Nanobody variants against a trypanosomatid ribosomal protein L27

The target was the putative 60S ribosomal protein L27 from Trypanosomatidae.

Target sequence: MKFLKPGKVVIMTSGRYAGKKAVIVQNTDTRNKERPYGHSLLAGIKKYPRKVVRGMSKRSITRRSQVGVFLRVVNHKHFLPTRYNMDLSRELRGRINVSDASKKAKSKQLVKRLFQARYNAGNNRWFFQRLRF

Starting nanobody, numbered sequentially along the chain: AVQLQASGGGFVQPGGSLRLSCAASGFTAPFFIDGWFRQAPGKEREFVSSILYPGGKINYADSVKGRFTISRDNSKNTVYLQMNSLRAEDTATYYCAKKEIGVPRGDTQYWGQGTQVTVSS

The two are predicted to dock like this:
């Protein structure tokens, strides 16, 4: 799996977030009897931002522009890489920790802020678009 | 060359059922959306249902929710639309389509030939 590195955009293939896009934050190729396949820490979209139009109030624009996120360790079997990348390494610089619920919640808040900033700046547009016809 | 072949249309009484099939050949994209659309005479083509690969996320038009079911058999590269509780307003030519995913712009869409569904007493 030579494409599974930090910054690679992937699509979830199973579970609660099936069909949702995510980015690899950390990748682990190590196998053992409990995890016969590698796994990755994924930061992904739980809720895509909704369309906004000219004439909406600032409050409505803000509410509809919110990006919901998830942060989860996922076996490589449950996602597939895309050709896209979203490099968050500079912003993350060792600030992501999922060792317990409190640290995970703080890490998820950081992910939320980073995703929101990228979306608001108009960056990584494909990543923030819902997959549909 | 990508080819989509829709089949399974026909004449059915109100309340009846039909199962449409869409067989694909020549398609190799790793990420895509299968879709069913329909067009009645004099009307614009309208969305019916879609299913995302990978992950299988499904969407339905409100007018068909609870009556139609989309599914996909990956081993046969075939998409189905099970249509139950059919009504006169479901009469239309039904089209299947595939949309490639992951191209920044102009995701390519492929369309099958239509299959006619007629619901009448």
């Amino acid at each position: 799996m030579k494409f599974l590195k930090p910054g690679k955009v992937v699509i979830m293939t199973s579970g609660r977030y099936a069909g949702k896009k995510a980015v690899i934050v950390q990748n682990t190729d190590t196998r053992n009897k409990e995890r016969p396949y590698g796994h990755s820490l994924l930061a992904g979209i739980k809720k895509y931002p909704r369309k906004v139009v000219r004439g909406m109030s600032k409050r409505s624009i803000t509410r509809r522009s919110q990006v919901g996120v998830f942060l989860r360790v996922v076996n490589h079997k449950h996602f597939l890489p895309t050709r896209y990348n979203m490099d968050l390494s500079r912003e993350l610089r060792g600030r992501i920790n999922v060792s317990d619920a409190s640290k995970k919640a703080k890490s998820k808040q950081l992910v939320k802020r980073l995703f929101q900033a990228r979306y608001n700046a108009g960056n990584n547009r494909w990543f923030f678009q819902r997959l549909r016809f | 060359a990508v080819q989509l072949q829709a089949s399974g249309g026909g004449f059915v009484q109100p309340g009846g059922s039909l199962r449409l099939s869409c067989a694909a050949s020549g398609f190799t994209a790793p990420f895509f959306i299968d879709g069913w659309f329909r067009q009645a005479p004099g009307k614009e083509r309208e969305f019916v249902s879609s299913i995302l690969y990978p992950g299988g996320k499904i969407n339905y038009a409100d007018s068909v929710k609870g009556r139609f079911t989309i599914s996909r058999d990956n081993s046969k590269n075939t998409v189905y639309l099970q249509m139950n509780s059919l009504r006169a307003e479901d009469t239309a030519t039904y089209y299947c389509a595939k949309k490639e995913i992951g191209v920044p712009r102009g995701d390519t869409q492929y369309w099958g030939q239509g299959t006619q569904v007629t619901v009448s007493s």

Every structure and every statement about binding here came from prediction, not from measurement.

1. The first variant carried K98W/K99W in CDR3, and computed binding fell far below that of the starting design. The binder's K99 had hydrogen-bonded to the backbone of target R132 and lain against F133, the target's last residue, which K98 only grazed. The variant could not be placed reliably on the target. Two adjacent tryptophans may have been too bulky here, though their effects could not be separated.

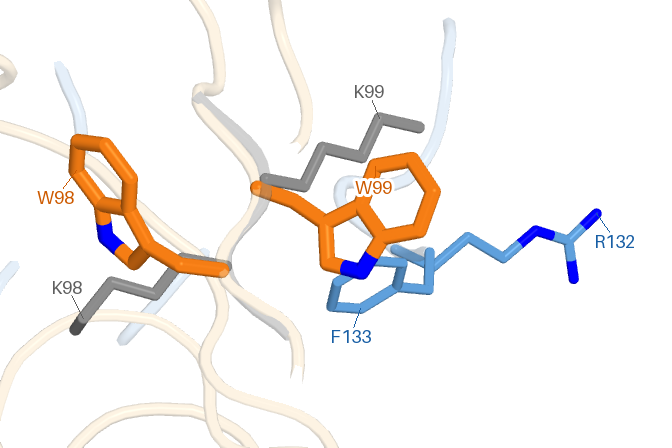
K98W/K99W laid onto the earlier pose near target R132 and F133, with old side chains in gray, new ones in orange and target residues in blue. The close-ups each come from a single predicted structure, whose polar contacts are dashed; a bond that most other predictions lack is treated as absent in the text.

2. G55Y, in CDR2 of the starting design, lowered computed binding. The glycine had been just within reach of target M12, T13 and A18. No dependable pose emerged for the tyrosine, so it was only a guess that its long, rigid ring fitted poorly beside these residues.

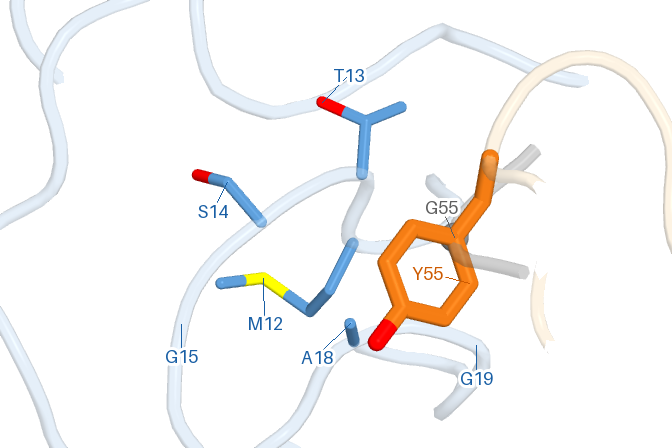
G55Y beside target M12, T13, S14, G15, A18 and G19.

3. With F31W in CDR1, computed binding went down from the start. The binder's F31 had rested on target I11, L80, P81 and T82, a largely nonpolar patch well suited to a phenyl ring. The larger indole may have overfilled that space, but the variant's placement was too uncertain to tell.

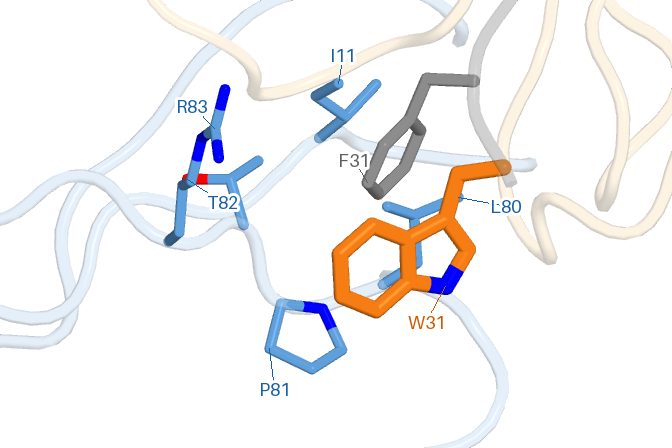
F31W with target I11 and the stretch from L80 to R83.

4. P104G in CDR3 left computed binding about where it was. The proline had brushed target R83 and Y84, whereas the glycine made a hydrogen bond to Y84 through its backbone. Elsewhere, binder L52 lost its contact with target L131, so a gain and a loss may have cancelled. The starting design was kept.

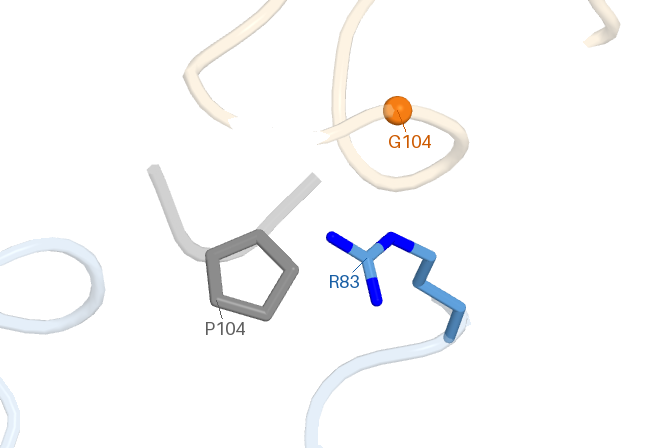
P104G near target R83, with the old binder laid onto the new pose.

5. Computed binding dropped when S50M was made in CDR2. The serine had no consistent contact with the target, and the methionine variant gave no trustworthy pose, so the contacts did not explain the result. A much longer side chain could have crowded its neighbours on the nanobody's binding face.

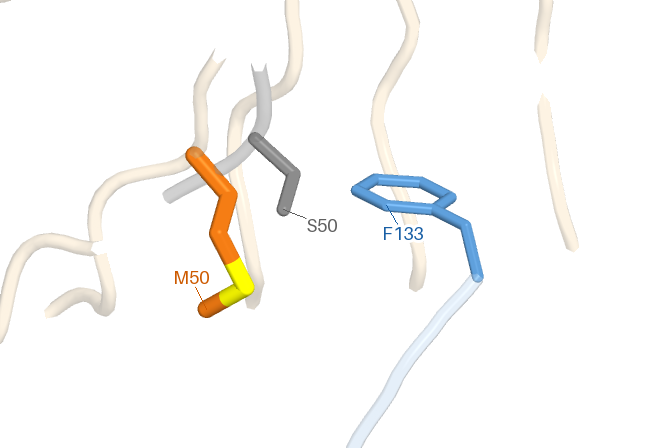
S50M and target F133.

6. G55I in CDR2 raised computed binding, and this variant became the best design so far. Where glycine had hardly reached the target, isoleucine settled against T13 and G19. A branched aliphatic group can cover the surface that such small residues leave exposed, which probably accounted for the gain. The rest of the interface adjusted too: binder G102 now bonded backbone to backbone with target R83, while binder F31 let go of target P81 and T82, and binder L52 of target G19.

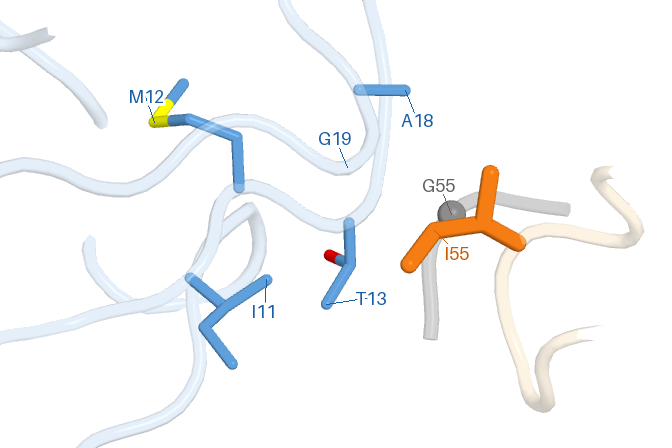
G55I among target I11, M12, T13, A18 and G19.

7. Adding K98I/V103G in CDR3 to the G55I design sent computed binding up, and both mutations were carried forward. Position 98 only skimmed target F133, whether as lysine or isoleucine. V103 had by now been in marginal contact with target R83, whereas G103 hydrogen-bonded to it through the backbone, and binder D107 came to lie against target W126. Glycine may have let the loop sit closer to the target, but neither mutation was tried alone, so the credit belonged to the pair.

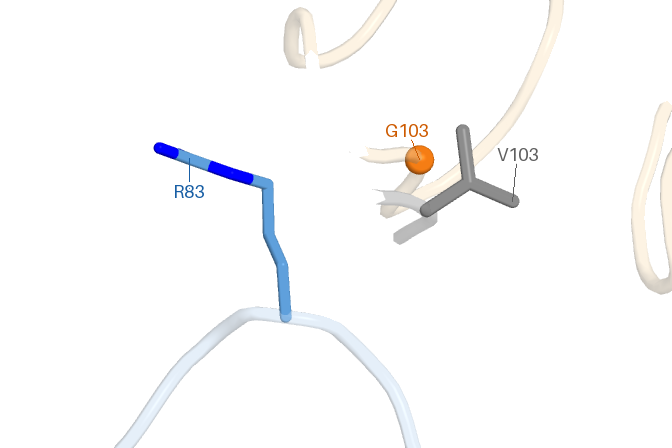
V103G next to target R83.

8. G106M in CDR3 brought computed binding down relative to the best design so far, now G55I/K98I/V103G. The glycine had lightly touched target R83 and Y84, and the methionine packed against R83. That added contact did not account for a loss. Possibly the loop needed the backbone freedom of glycine at this point.

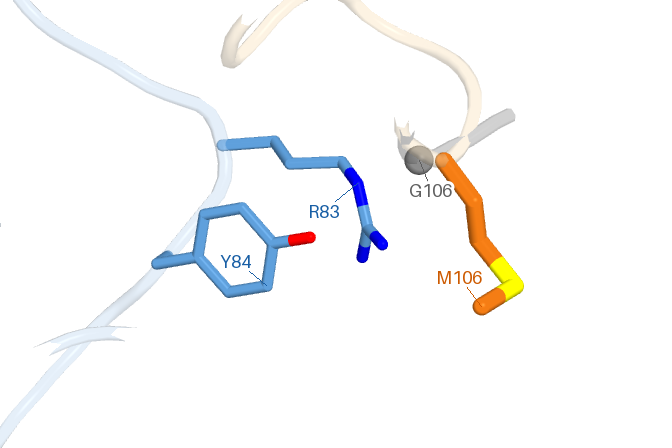
G106M with target R83 and Y84.

9. The next variant combined P30W in CDR1 with D107F in CDR3, and computed binding fell steeply. P30 had just reached target L80, while W30 covered both T13 and L80. D107 had leaned on target W126 and hydrogen-bonded to it, but F107, whose side chain cannot make such a bond, lay against target I11 instead. Binder G102 and G103 both lost their hydrogen bonds to target R83. The new nonpolar contacts apparently did not make up for a dislodged CDR3, although either mutation could have been responsible.

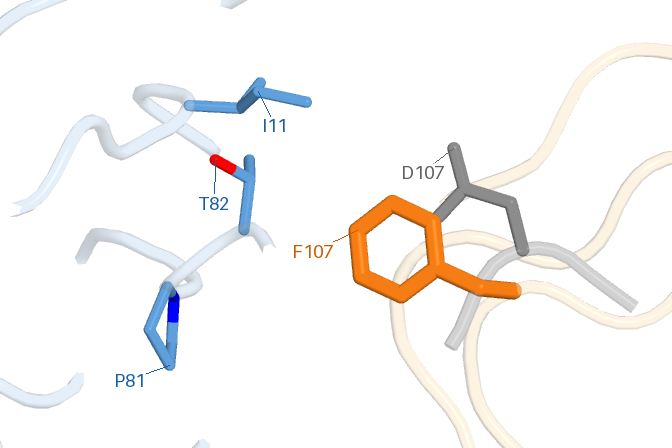
D107F near target I11, P81 and T82, with the old binder laid onto the new pose.

10. Computed binding went down with G103I in CDR3. The glycine's backbone hydrogen bond to target R83 disappeared, and the isoleucine made only glancing contact with R83 and Y84. Binder L52 also came away from target L131. Like the original valine, isoleucine branches close to the backbone, and it may have restricted the loop's shape while offering little packing in return.

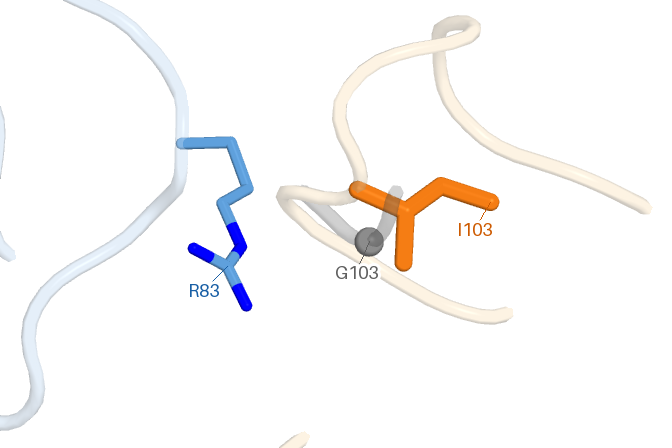
G103I beside target R83.

11. I98L in CDR3 made no appreciable difference to computed binding, and I98 stayed. Both isomers sat at the very edge of contact with target F133, so the target had little opportunity to distinguish them. The hydrogen bond from binder G103 to target R83 was lost without evident cost, which suggested that this bond alone did not explain the preference for glycine at 103.

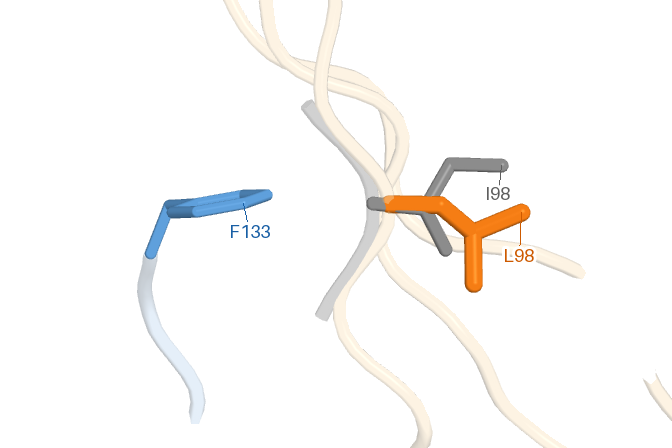
I98L and target F133.

12. K99V in CDR3 cut computed binding sharply. Valine still lay against target F133, as lysine had, but the hydrogen bond to the backbone of target R132 was gone. Lysine can run its methylene chain along an aromatic ring and still offer its amino group to a backbone carbonyl, whereas valine supplies only the nonpolar part. Loss of that reach and polar tip was the likely cause, and it may also have contributed to the fall with K98W/K99W.

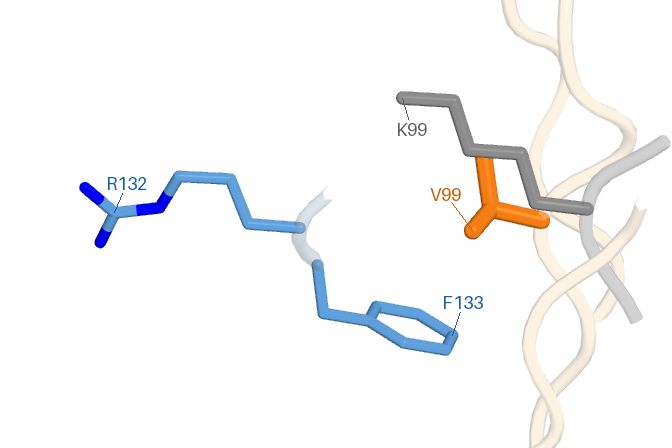
K99V with target R132 and F133.

13. With G106R in CDR3, computed binding declined. Arginine packed against target R83, where glycine had only brushed R83 and Y84. Bringing two positive charges together may have hurt, but neutral methionine had also lowered computed binding here. The simpler inference was that this part of the loop did not readily accept a long side chain.

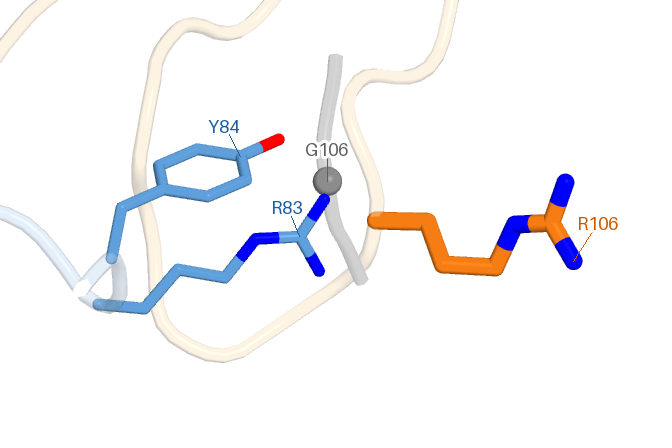
G106R near target R83 and Y84.

14. I55Y in CDR2 produced a large drop in computed binding. In the best design so far, the isoleucine covered target T13, A18 and G19, and tyrosine kept only A18. A new hydrogen bond between binder D107 and target Y84 did not compensate. Taken with G55Y, this suggested that the site wanted a compact aliphatic group and could not seat a long, flat ring.

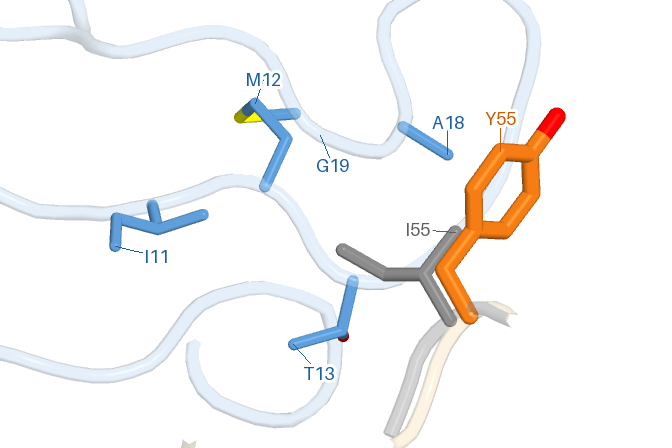
I55Y among target I11, M12, T13, A18 and G19.

15. F31Y in CDR1 moved computed binding down. Phenylalanine had been touching target I11, T13 and L80, and tyrosine retained I11 and L80 but not T13. Binder L52 also lost target L131, and binder G102 its backbone bond to target R83. The added hydroxyl found no hydrogen-bonding partner on the target and may have nudged the binder aside. As with F31W, a ring larger than phenyl seemed to fit less well.

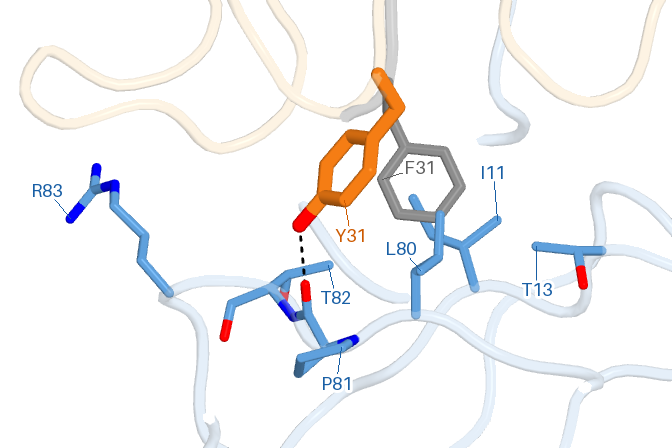
F31Y with target I11, T13 and L80 through R83.

16. Computed binding went up with I33Y in CDR1, making this the best design so far. Isoleucine had rested against target R132 and F133. Tyrosine kept both contacts, extended to L131 and hydrogen-bonded to that residue's backbone. Binder F47, in the framework, and S50 also closed in on target F133. The ring probably helped by filling out the enclosure around the target's tail while carrying its hydroxyl far enough to meet the main chain.

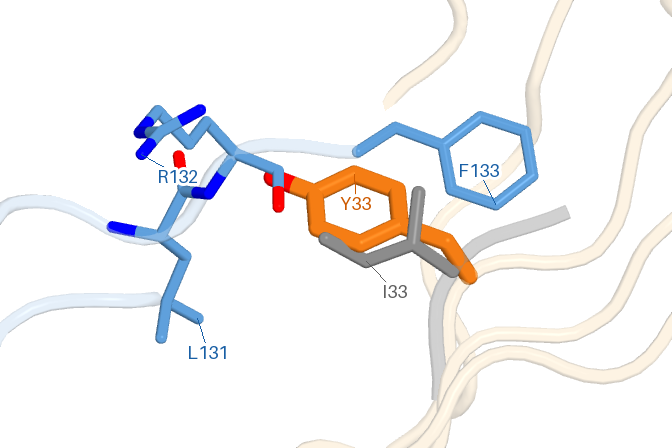
I33Y alongside target L131, R132 and F133.

17. G102H, in CDR3 of the design carrying I33Y, took computed binding far down. The glycine had bonded backbone to backbone with target R83. Histidine gave up that bond and pressed against target T82, R83, Y84 and W126. Binder D107 no longer packed against W126, while binder F31 gained a contact with target L131. The imidazole seemed to wedge itself where CDR3 had approached the target's main chain, at a cost that its extra packing did not repay.

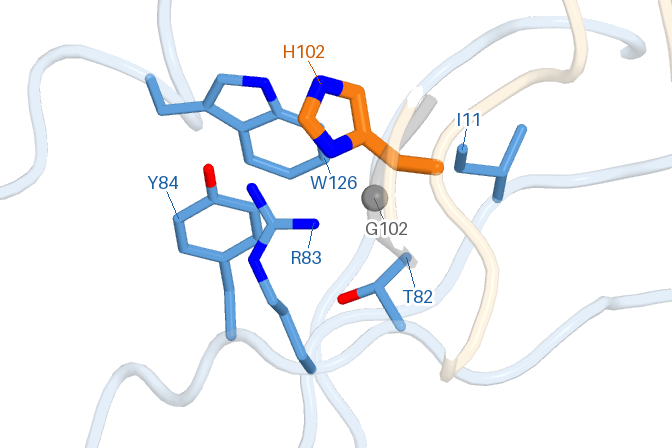
G102H with target I11, T82, R83, Y84 and W126.

The best design overall was variant 16, which carried I33Y/G55I/K98I/V103G. Its computed binding was far above that of the start, and its interface was predicted with confidence.

Final sequence: AVQLQASGGGFVQPGGSLRLSCAASGFTAPFFYDGWFRQAPGKEREFVSSILYPIGKINYADSVKGRFTISRDNSKNTVYLQMNSLRAEDTATYYCAIKEIGGPRGDTQYWGQGTQVTVSS

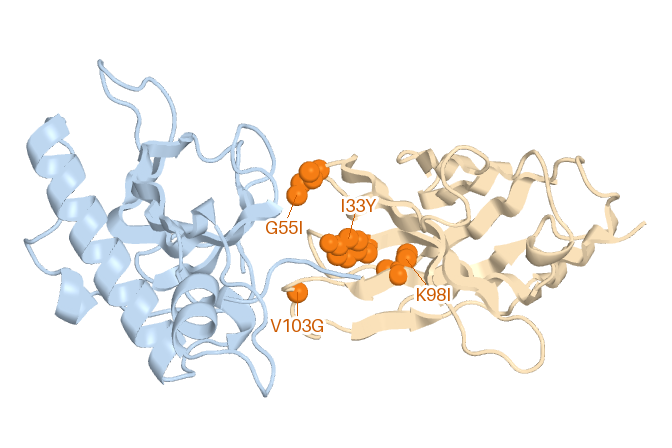
The whole final complex, with the target in pale blue, the binder in pale orange and the side chains that differ from the start as orange spheres.

The predictions favored a binder that enclosed the target's C-terminal tail, L131 to F133. Binder Y33, F37, F47, S50, A97, K99 and Q109 surrounded F133, and L52 covered L131. Tyrosine at 33 and lysine at 99 each combined packing with a hydrogen bond to the tail's backbone, and shorter aliphatic residues did less well at both positions. Serine was preferred to methionine at 50, while isoleucine and leucine served about equally at 98.

On the patch formed by target I11, T13, A18 and L80, the predictions favored closely fitting nonpolar side chains, namely phenylalanine at binder position 31 and isoleucine at 55. Tyrosine at either position, or tryptophan at 31, lowered computed binding.

Along target R83 and Y84, they favored a glycine-rich CDR3, with G102 bonding to the backbone of R83, glycines at 103 and 106, and D107 hydrogen-bonding to target W126. Bulky side chains at 102, 103 and 106 were the ones to avoid, since they reduced computed binding even when they added contacts.